What Makes a Better Binder for CyaY? Questions and Answers on One Sheet Surface

The target is CyaY, an iron donor protein from Gammaproteobacteria. The site is mostly the open face of a beta sheet, and it poses a mixed problem: greasy and aromatic side chains lie among charged and polar ones, strand edges offer backbone hydrogen bonds, and a helix lies off to one side. A binder has to cover the greasy part without leaving the polar part unsatisfied. Every structure here is modelled, and every verdict on binding is a computer's estimate from those models, not a laboratory measurement.

Target sequence: MRQYTEPGSPTHPPQKQDKERQMSDLTESEFHHQVDLIQDRIEQALDAAELDLDMEQTEGSLILMLASGPRLVIGRQPASRELWLATPDGTLHFGYQPEQGWTHDSDGEALGSVLAQVIGELTGDELELELDE

Starting binder sequence: PRLKAKNVEIEAKSKEDLKRKIIEAAKKYGIDVEKVEKELDRFVKMLNPFPAAFDEDGTFLVQVLFVIDEDGNVYIFGAPNREKNKKFYERR

Computed backbone of the complex, before any changes:
Amino acid sequence: MRQYTEPGSPTHPPQKQDKERQMSDLTESEFHHQVDLIQDRIEQALDAAELDLDMEQTEGSLILMLASGPRLVIGRQPASRELWLATPDGTLHFGYQPEQGWTHDSDGEALGSVLAQVIGELTGDELELELDE
Amino acid sequence: PRLKAKNVEIEAKSKEDLKRKIIEAAKKYGIDVEKVEKELDRFVKMLNPFPAAFDEDGTFLVQVLFVIDEDGNVYIFGAPNREKNKKFYERR
Repeated sequence: MRQYTEPGSPTHPPQKQDKERQMSDLTESEFHHQVDLIQDRIEQALDAAELDLDMEQTEGSLILMLASGPRLVIGRQPASRELWLATPDGTLHFGYQPEQGWTHDSDGEALGSVLAQVIGELTGDELELELDE
Repeated sequence: PRLKAKNVEIEAKSKEDLKRKIIEAAKKYGIDVEKVEKELDRFVKMLNPFPAAFDEDGTFLVQVLFVIDEDGNVYIFGAPNREKNKKFYERR
């Protein structure tokens, strides 16, 4: 009855535990670095999309401006290790995960998808953003 | 820069305390208080569930960003510190 077994394949690397520990163990310096990276990536992606909006980084935040003025802010909350997105309808919170990037705290939706939906509603354009690292 | 901005952290015990401290911060930094007052109710309402965060232990940390455009219009953005993450007061 003895069946053969597959040799040499890693069955379960400990990546899941490491990711959860790394997310909960993010230093403040690592947090700021990841926020800097995603704010720059958002700015690059929106420039490439040729949208009718302007952008300014100031006070640790990325501010998105329409003709009616500043309407969206991508900010940071170091104490909670969160990125926040302020919209006309409220504020959404995102946490960083090493393989998934910035994800919405209540439903796990990617920051790029959420931001594209919000900007699309404000501008009337269809928009797709890829913010994967 | 086309915008002026000021980021402050405010520790508040209630919605009324938060509004009062936002006005105090505006006065401190020379921001037009009348324009800030016009934005206060909208801003505090948009921080929901703000009252739930105060029910048990009394204080709540809020990140507040004032933004002033070239025409002098004032906007207020921000985010509460949420219970899902580490308590802010344990790190102070």

The starting binder, a small protein of 92 residues, is the first template. Its F77, on a strand, covers the target's P70, V73, W84 and A86. Its L3, in a loop, reaches E56, I63 and M65. Its R82, also in a loop, pairs with the acids E82 and D105. Each step below changes the current template, and a step's mutations are kept only if the predicted binding improves.

Suppose A79V+N81Q were present. Would this binder become a poorer binder of the target? No, it is predicted to be about as good as before, and the template stays. On the strand, A79 rests on the target's W84, and V79 adds T91 and H93. In the loop, N81 lightly meets Q77, A79 and S80, while Q81 has no steady partner. The larger valine's extra contacts may be offset elsewhere, but the pair can't be separated.

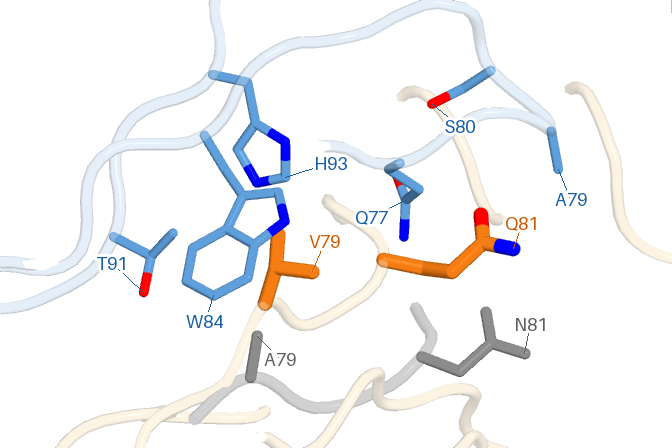
A79V and N81Q near target residues Q77, A79, S80, W84, T91 and H93, with the old side chains gray, the new ones orange and the target blue. Dashes in these pictures mark polar contacts in a single prediction; a bond that most other predictions lack is treated as absent in the text.

Does the E9D+P80G variant bind the target less well than the template? No, it is predicted to bind better, so both mutations are carried forward. On the strand, P80 sits against the target's H93, and G80 makes only light contact with H93 and Q77. E9 grazes Q77, and D9 loses even that. Elsewhere, the binder's M46 gains a backbone hydrogen bond with T91, and the side chain of Q63 now bonds to W84 and to the backbone of R76. Perhaps the smaller glycine lets the neighbors settle closer, though E9D came with it.

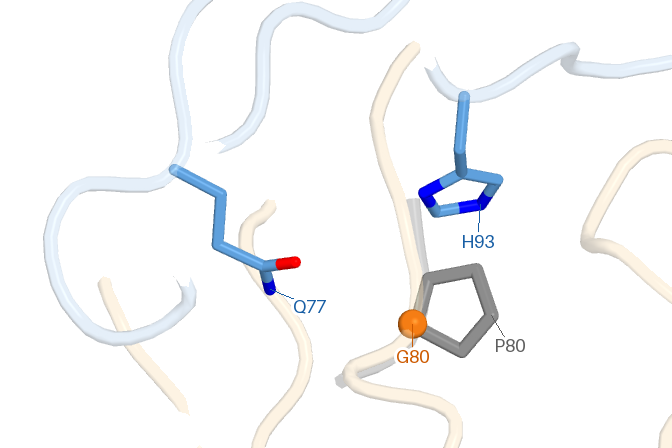
P80G beside target residues Q77 and H93.

Is binding gained or reduced with A5K+N48S+R82D? Reduced, and by a large margin in the prediction, so the template stays. A5 touches the target's E59, N48 lightly meets T91 and H93, and R82 lies against H93. The model can't place the variant reliably, so its new contacts can't be read. One plausible factor is charge: R82D puts an acid in a region where the target has acids of its own, E82 and D105. The step doesn't isolate it.

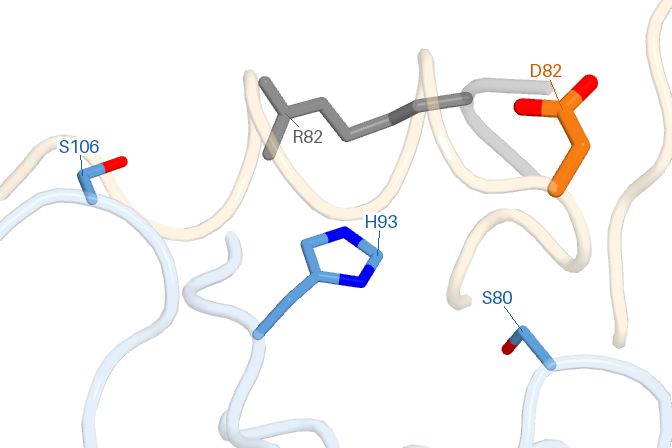
R82D, with the variant laid onto the earlier design's pose, near target residues S80, H93 and S106.

Suppose L61A+Q63N+F77Y were present. Would this binder become a poorer one? No, a better one by prediction, and all three mutations join the template. These are strand positions. L61 only brushes the target's Q77 and A79, whereas A61 forms a backbone hydrogen bond to Q77. N63 keeps the side-chain hydrogen bonds to W84 and to the backbone of R76, and also touches R76 and Q77. Y77 gives up P70 but holds V73, W84 and A86. Tyrosine probably works here because it keeps the aromatic ring, but the binder also shifts, and no single mutation can claim the predicted gain.

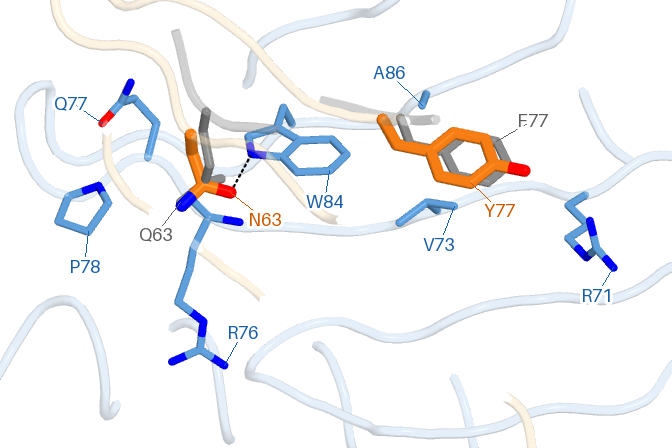
F77Y and Q63N near target residues R71, V73, R76, Q77, P78, W84 and A86.

Does the A61G+A79M+R91I variant bind less well than the template? Yes, far less well in the prediction, and the template stays. M79 reaches more of the target (Q77, E82, W84 and H93) than A79, which touches W84. Yet the backbone hydrogen bonds that A61 and A79 make to Q77 both disappear. R91, in a loop, lightly meets D89, and I91 meets nothing steadily. Losing the two hydrogen bonds may cost more than methionine's extra surface returns.

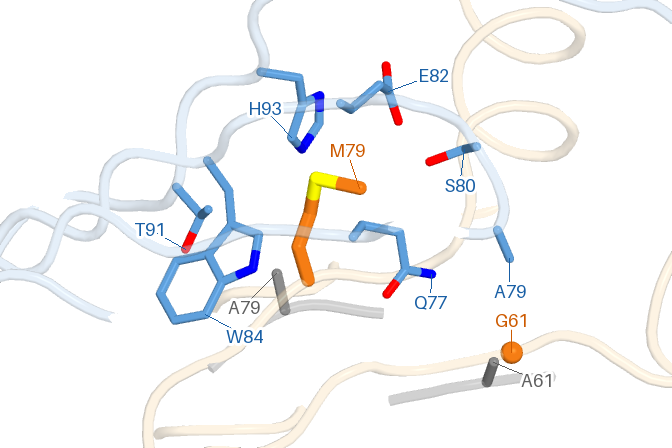
A79M and A61G near target residues Q77, A79, S80, E82, W84, T91 and H93.

Is binding gained or reduced with A61L+Y77L? Reduced, with a large predicted drop, so neither mutation is kept. L61 loses the backbone hydrogen bond to the target's Q77 and only brushes Q77 and A79. L77 still covers V73 and A86 but no longer W84. A likely contributor is that leucine has no aromatic ring to set against the tryptophan, though the change at 61 could matter as much.

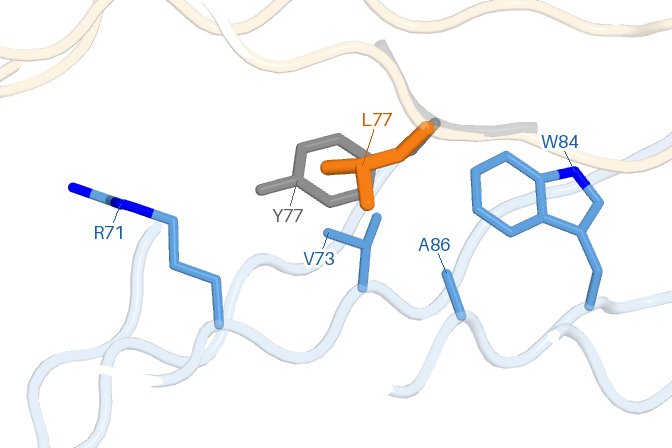
Y77L near target residues R71, V73, W84 and A86.

Suppose Y75F+G78L+N81S were present. Would binding become poorer? Yes, much poorer by prediction, and the template is unchanged. F75 still lies on the target's R71. G78 lightly meets W84 and T91, while L78 keeps only T91. N81 rests on Q77, and the shorter S81 merely grazes it. The binder's R82 gains salt bridges with E82 and D105, but A61 loses its hydrogen bond to Q77. Leucine's bulk, where the template has no side chain, may be what disturbs the fit.

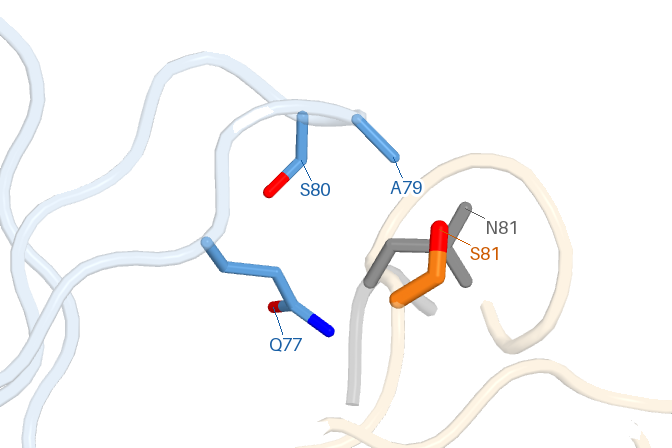
N81S near target residues Q77, A79 and S80.

Does the L65F+V67S variant bind less well than the template? Yes, it is predicted to bind less well, and the template stays. Both positions are on a strand, and both look busier afterward. L65 is only lightly engaged, while F65 presses on the target's T58, E59, S61, I63, V73 and W84. V67 brushes I63, and S67 hydrogen-bonds to R71. Away from the mutations, R2 lets go of E56 and N63 lets go of R76. The contacts don't explain the result; more touching isn't always better.

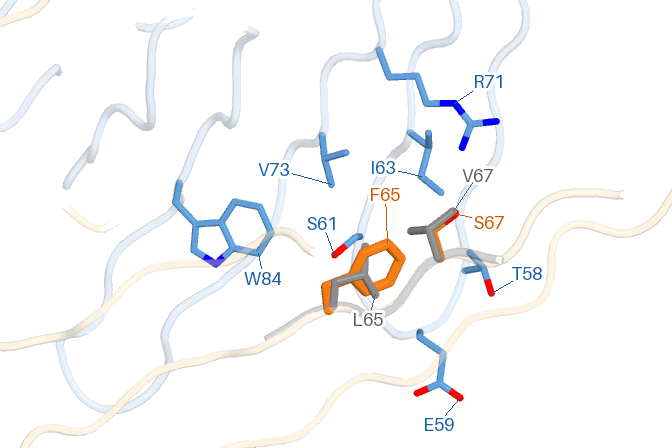
L65F and V67S near target residues T58, E59, S61, I63, R71, V73 and W84.

Is binding gained or reduced with L3R+N81I? Reduced, strongly so in the prediction, and the template stays. R3 forms salt bridges with the target's D54 and E56 and keeps the backbone hydrogen bond to E56. It also drops I63 and comes close to R71, another positive charge. I81 still rests on Q77, as N81 does. The binder's N7 loses its hold on E59. Repulsion from R71 may help cancel the new salt bridges, but N81I could also contribute.

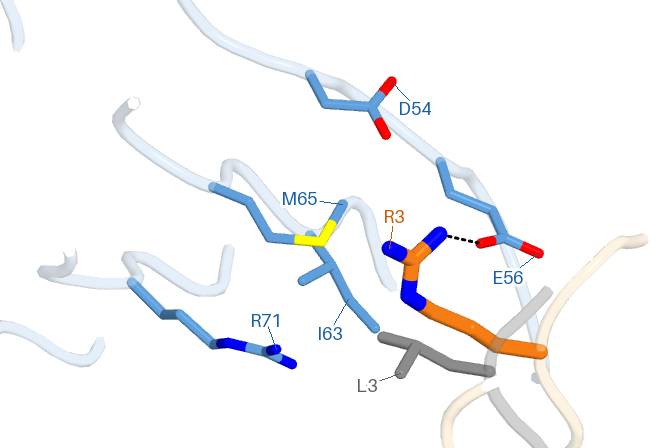
L3R near target residues D54, E56, I63, M65 and R71.

Suppose K6D+L65R+E83K were present. Would the binder become a poorer one? Yes, far poorer by prediction, so the template stays. In the template, K6 lightly meets the target's E59, L65 lightly meets a patch that includes I63, V73 and W84, and E83 hydrogen-bonds to H93. The variant's placement is too uncertain for its contacts to be trusted. R65 would bring a charge to that largely greasy patch, which is a reasonable suspect, but three changes came together.

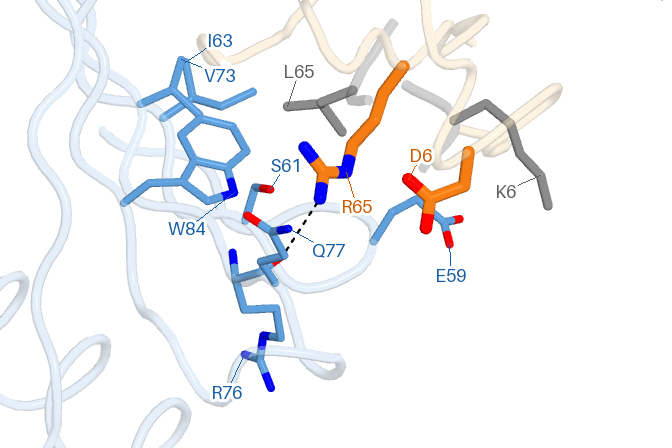
L65R and K6D near target residues E59, S61, I63, V73, R76, Q77 and W84.

Does the G78N+G80N variant bind less well than the template? Yes, much less well in the prediction, and the glycines stay. N78 gains a backbone hydrogen bond to the target's T91, and N80 grazes Q77 and H93 just as G80 does. Meanwhile the binder shifts, A61 loses its hydrogen bond to Q77, and N63 loses R76. Adding side chains where there were none may crowd this strand, but the step can't say which asparagine matters more.

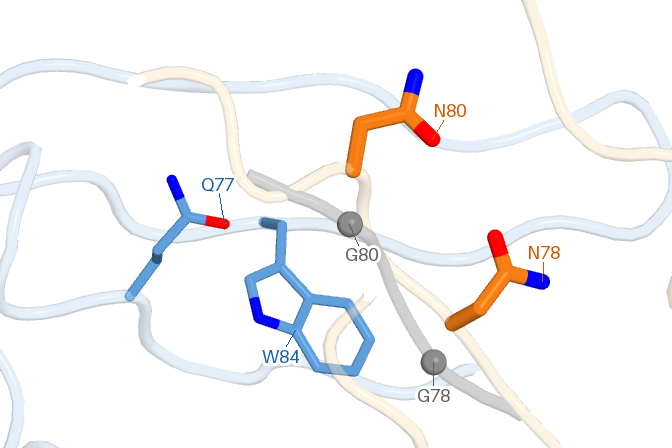
G80N and G78N near target residues Q77 and W84.

Is binding gained or reduced with R2T+Y75T+G78M? Reduced, again by a large predicted margin, and the template stays. T2 only brushes the target's E56, where R2 rests on it. T75 only brushes R71, where Y75 lies on it. M78 touches T91 lightly and loses W84. The binder's F88 also lets go of L92. Threonine is smaller than both residues it replaces, which probably explains the thinner contacts at 2 and 75, but the blame can't be divided.

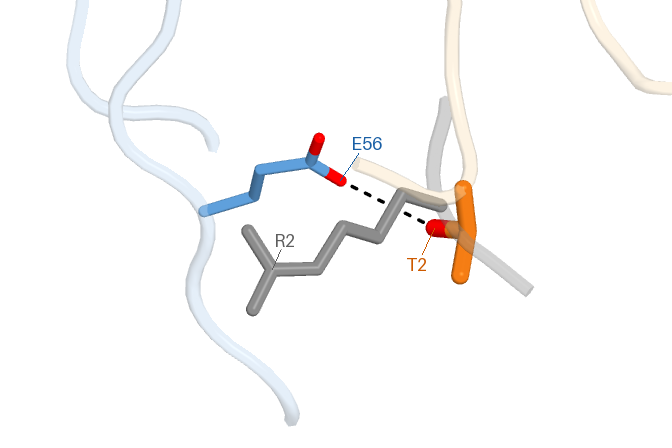
R2T near target residue E56.

Suppose E83Q+K86Y were present. Would this binder become a poorer one? No, it is predicted to be about as good as before, so the template stays. In these loop positions, Q83 loses the hydrogen bond to the target's H93 and grazes S80 and E82. Y86 gives up backbone hydrogen bonds to H104 and S106 but settles on S24, S80 and R81. The larger tyrosine's new contacts may make up for those lost.

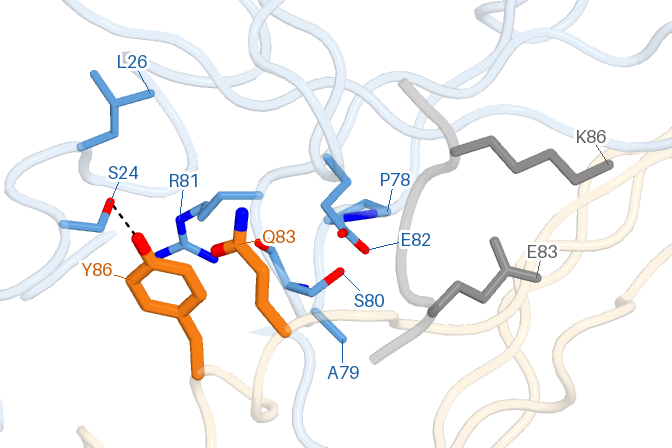
K86Y and E83Q, with the old binder laid onto the new pose, near target residues S24, L26, P78, A79, S80, R81 and E82.

Does the K6R+Y89K variant bind less well than the template? No, the prediction has it binding just as well, and the template stays. R6 keeps the same light touch on the target's E59. In the end loop, Y89 rests on E109 and Q117 and hydrogen-bonds to Q117; K89 trades all that for a salt bridge with E109. Opposite charges probably make this a fair exchange.

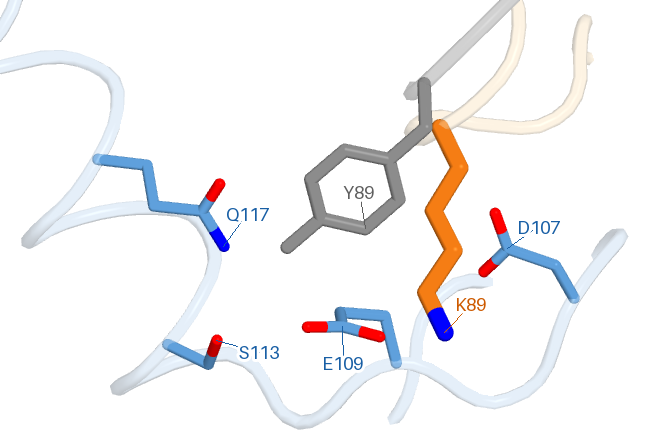
Y89K near target residues D107, E109, S113 and Q117.

Is binding gained or reduced with G80P+N81D+R91N? Reduced, and heavily in the prediction, so the template stays. P80 restores the starting residue and still only grazes the target's Q77 and H93. D81 still rests on Q77. N91 loses R91's light touch on D89. Elsewhere, A61 loses its hydrogen bond to Q77 and N7 pulls away from E59. The contacts at the changed positions explain little of so large a drop.

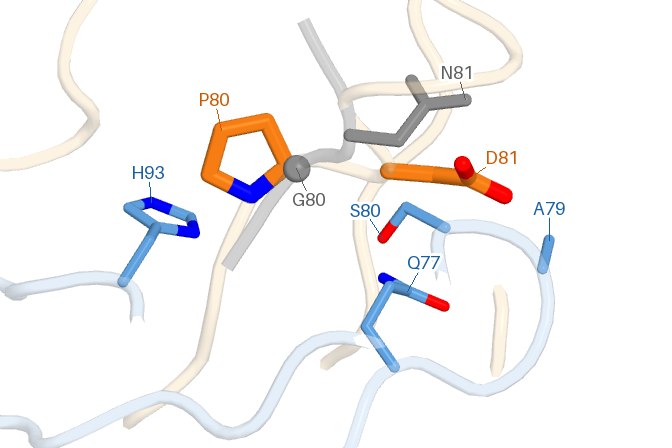
N81D and G80P near target residues Q77, A79, S80 and H93.

Suppose K6Y+N63M were present. Would binding become poorer? Yes, far poorer by prediction, and the template stays. Y6 touches the target's E59 as lightly as K6 does. M63 keeps only a greasy contact with W84, losing the hydrogen bonds to W84 and to the backbone of R76, along with the contacts to R76 and Q77. Methionine's side chain is a poor substitute for asparagine's polar one, which probably accounts for part of the loss.

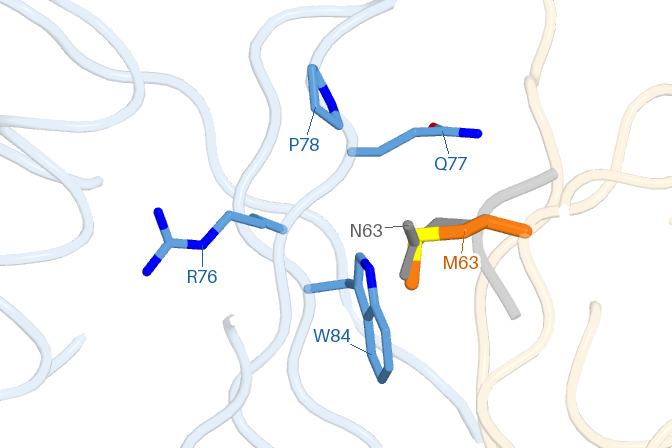
N63M near target residues R76, Q77, P78 and W84.

Does the N63T+Y75W variant bind less well than the template? Yes, it is predicted to bind less well, and the template stays. T63 makes one hydrogen bond, to the target's Q77, in place of asparagine's bonds to W84 and the backbone of R76. W75 still lies on R71. A61 also loses its hydrogen bond to Q77. Threonine is polar but shorter, so it may not span the same partners; Y75W may add to the loss.

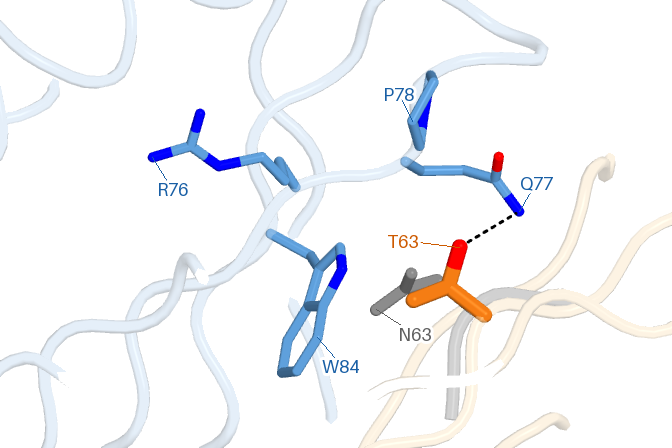
N63T near target residues R76, Q77, P78 and W84.

Is binding gained or reduced with G78D+F88L? Reduced, by a wide predicted margin, and the template stays. D78 gains a backbone hydrogen bond to the target's T91. F88, in the end loop, covers L92, V114, Q117 and V118 and makes a backbone hydrogen bond to D107; L88 keeps none of this. Losing the large aromatic side chain is a likely part of the cost, though G78D came with it.

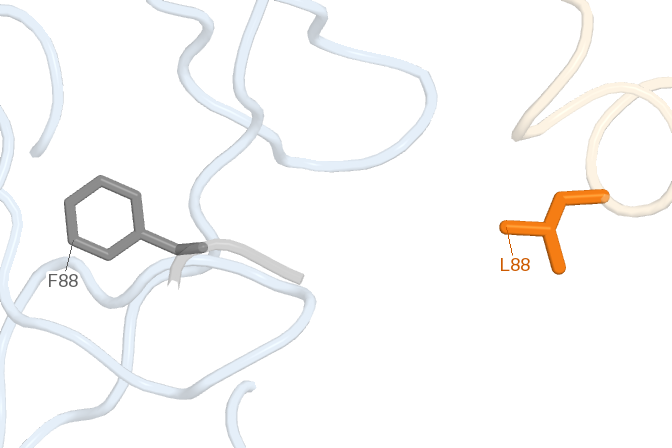
F88L, with the old binder laid onto the new pose and no target residue close enough to be drawn.

The best design overall is therefore the template carrying E9D, P80G, L61A, Q63N and F77Y. It is predicted to bind far better than the starting binder.

Final binder sequence: PRLKAKNVDIEAKSKEDLKRKIIEAAKKYGIDVEKVEKELDRFVKMLNPFPAAFDEDGTFAVNVLFVIDEDGNVYIYGAGNREKNKKFYERR

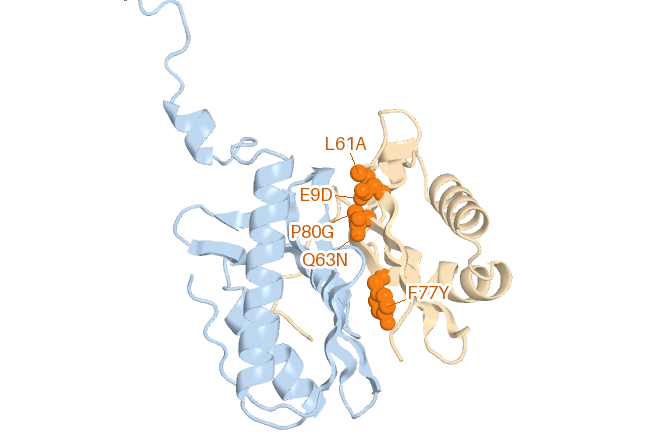
The whole final complex, with the target pale blue, the binder pale orange and the side chains that differ from the start shown as orange spheres.

What does this target want from a binder? On the central strands, the predictions favor an aromatic residue at 77 to cover V73, W84 and A86, and asparagine at 63 to hydrogen-bond with W84 and the backbone of R76. Methionine and threonine at 63 both came with predicted losses. They also favor a small alanine at 61, whose backbone bonds to Q77, and glycine at 78 and 80. Every replacement tried at 78 came with a large predicted loss, but always alongside another mutation.

At the edges, they favor leucine at 3 over I63 and M65, a positive charge at 2 near E56, and phenylalanine at 88 against L92 and the helix. Tyrosine at 75 is the safest choice, though why the variants with phenylalanine and tryptophan fared worse is unclear, since both kept R71. Positions 83, 86 and 89 look more forgiving: E83Q with K86Y, and Y89K with K6R, cost nothing noticeable in the prediction. What to avoid is bulk at the glycines, positive charge near R71, and the assumption that more contacts mean stronger predicted binding. Most mutations were tested in company, so these remain leanings, not proofs.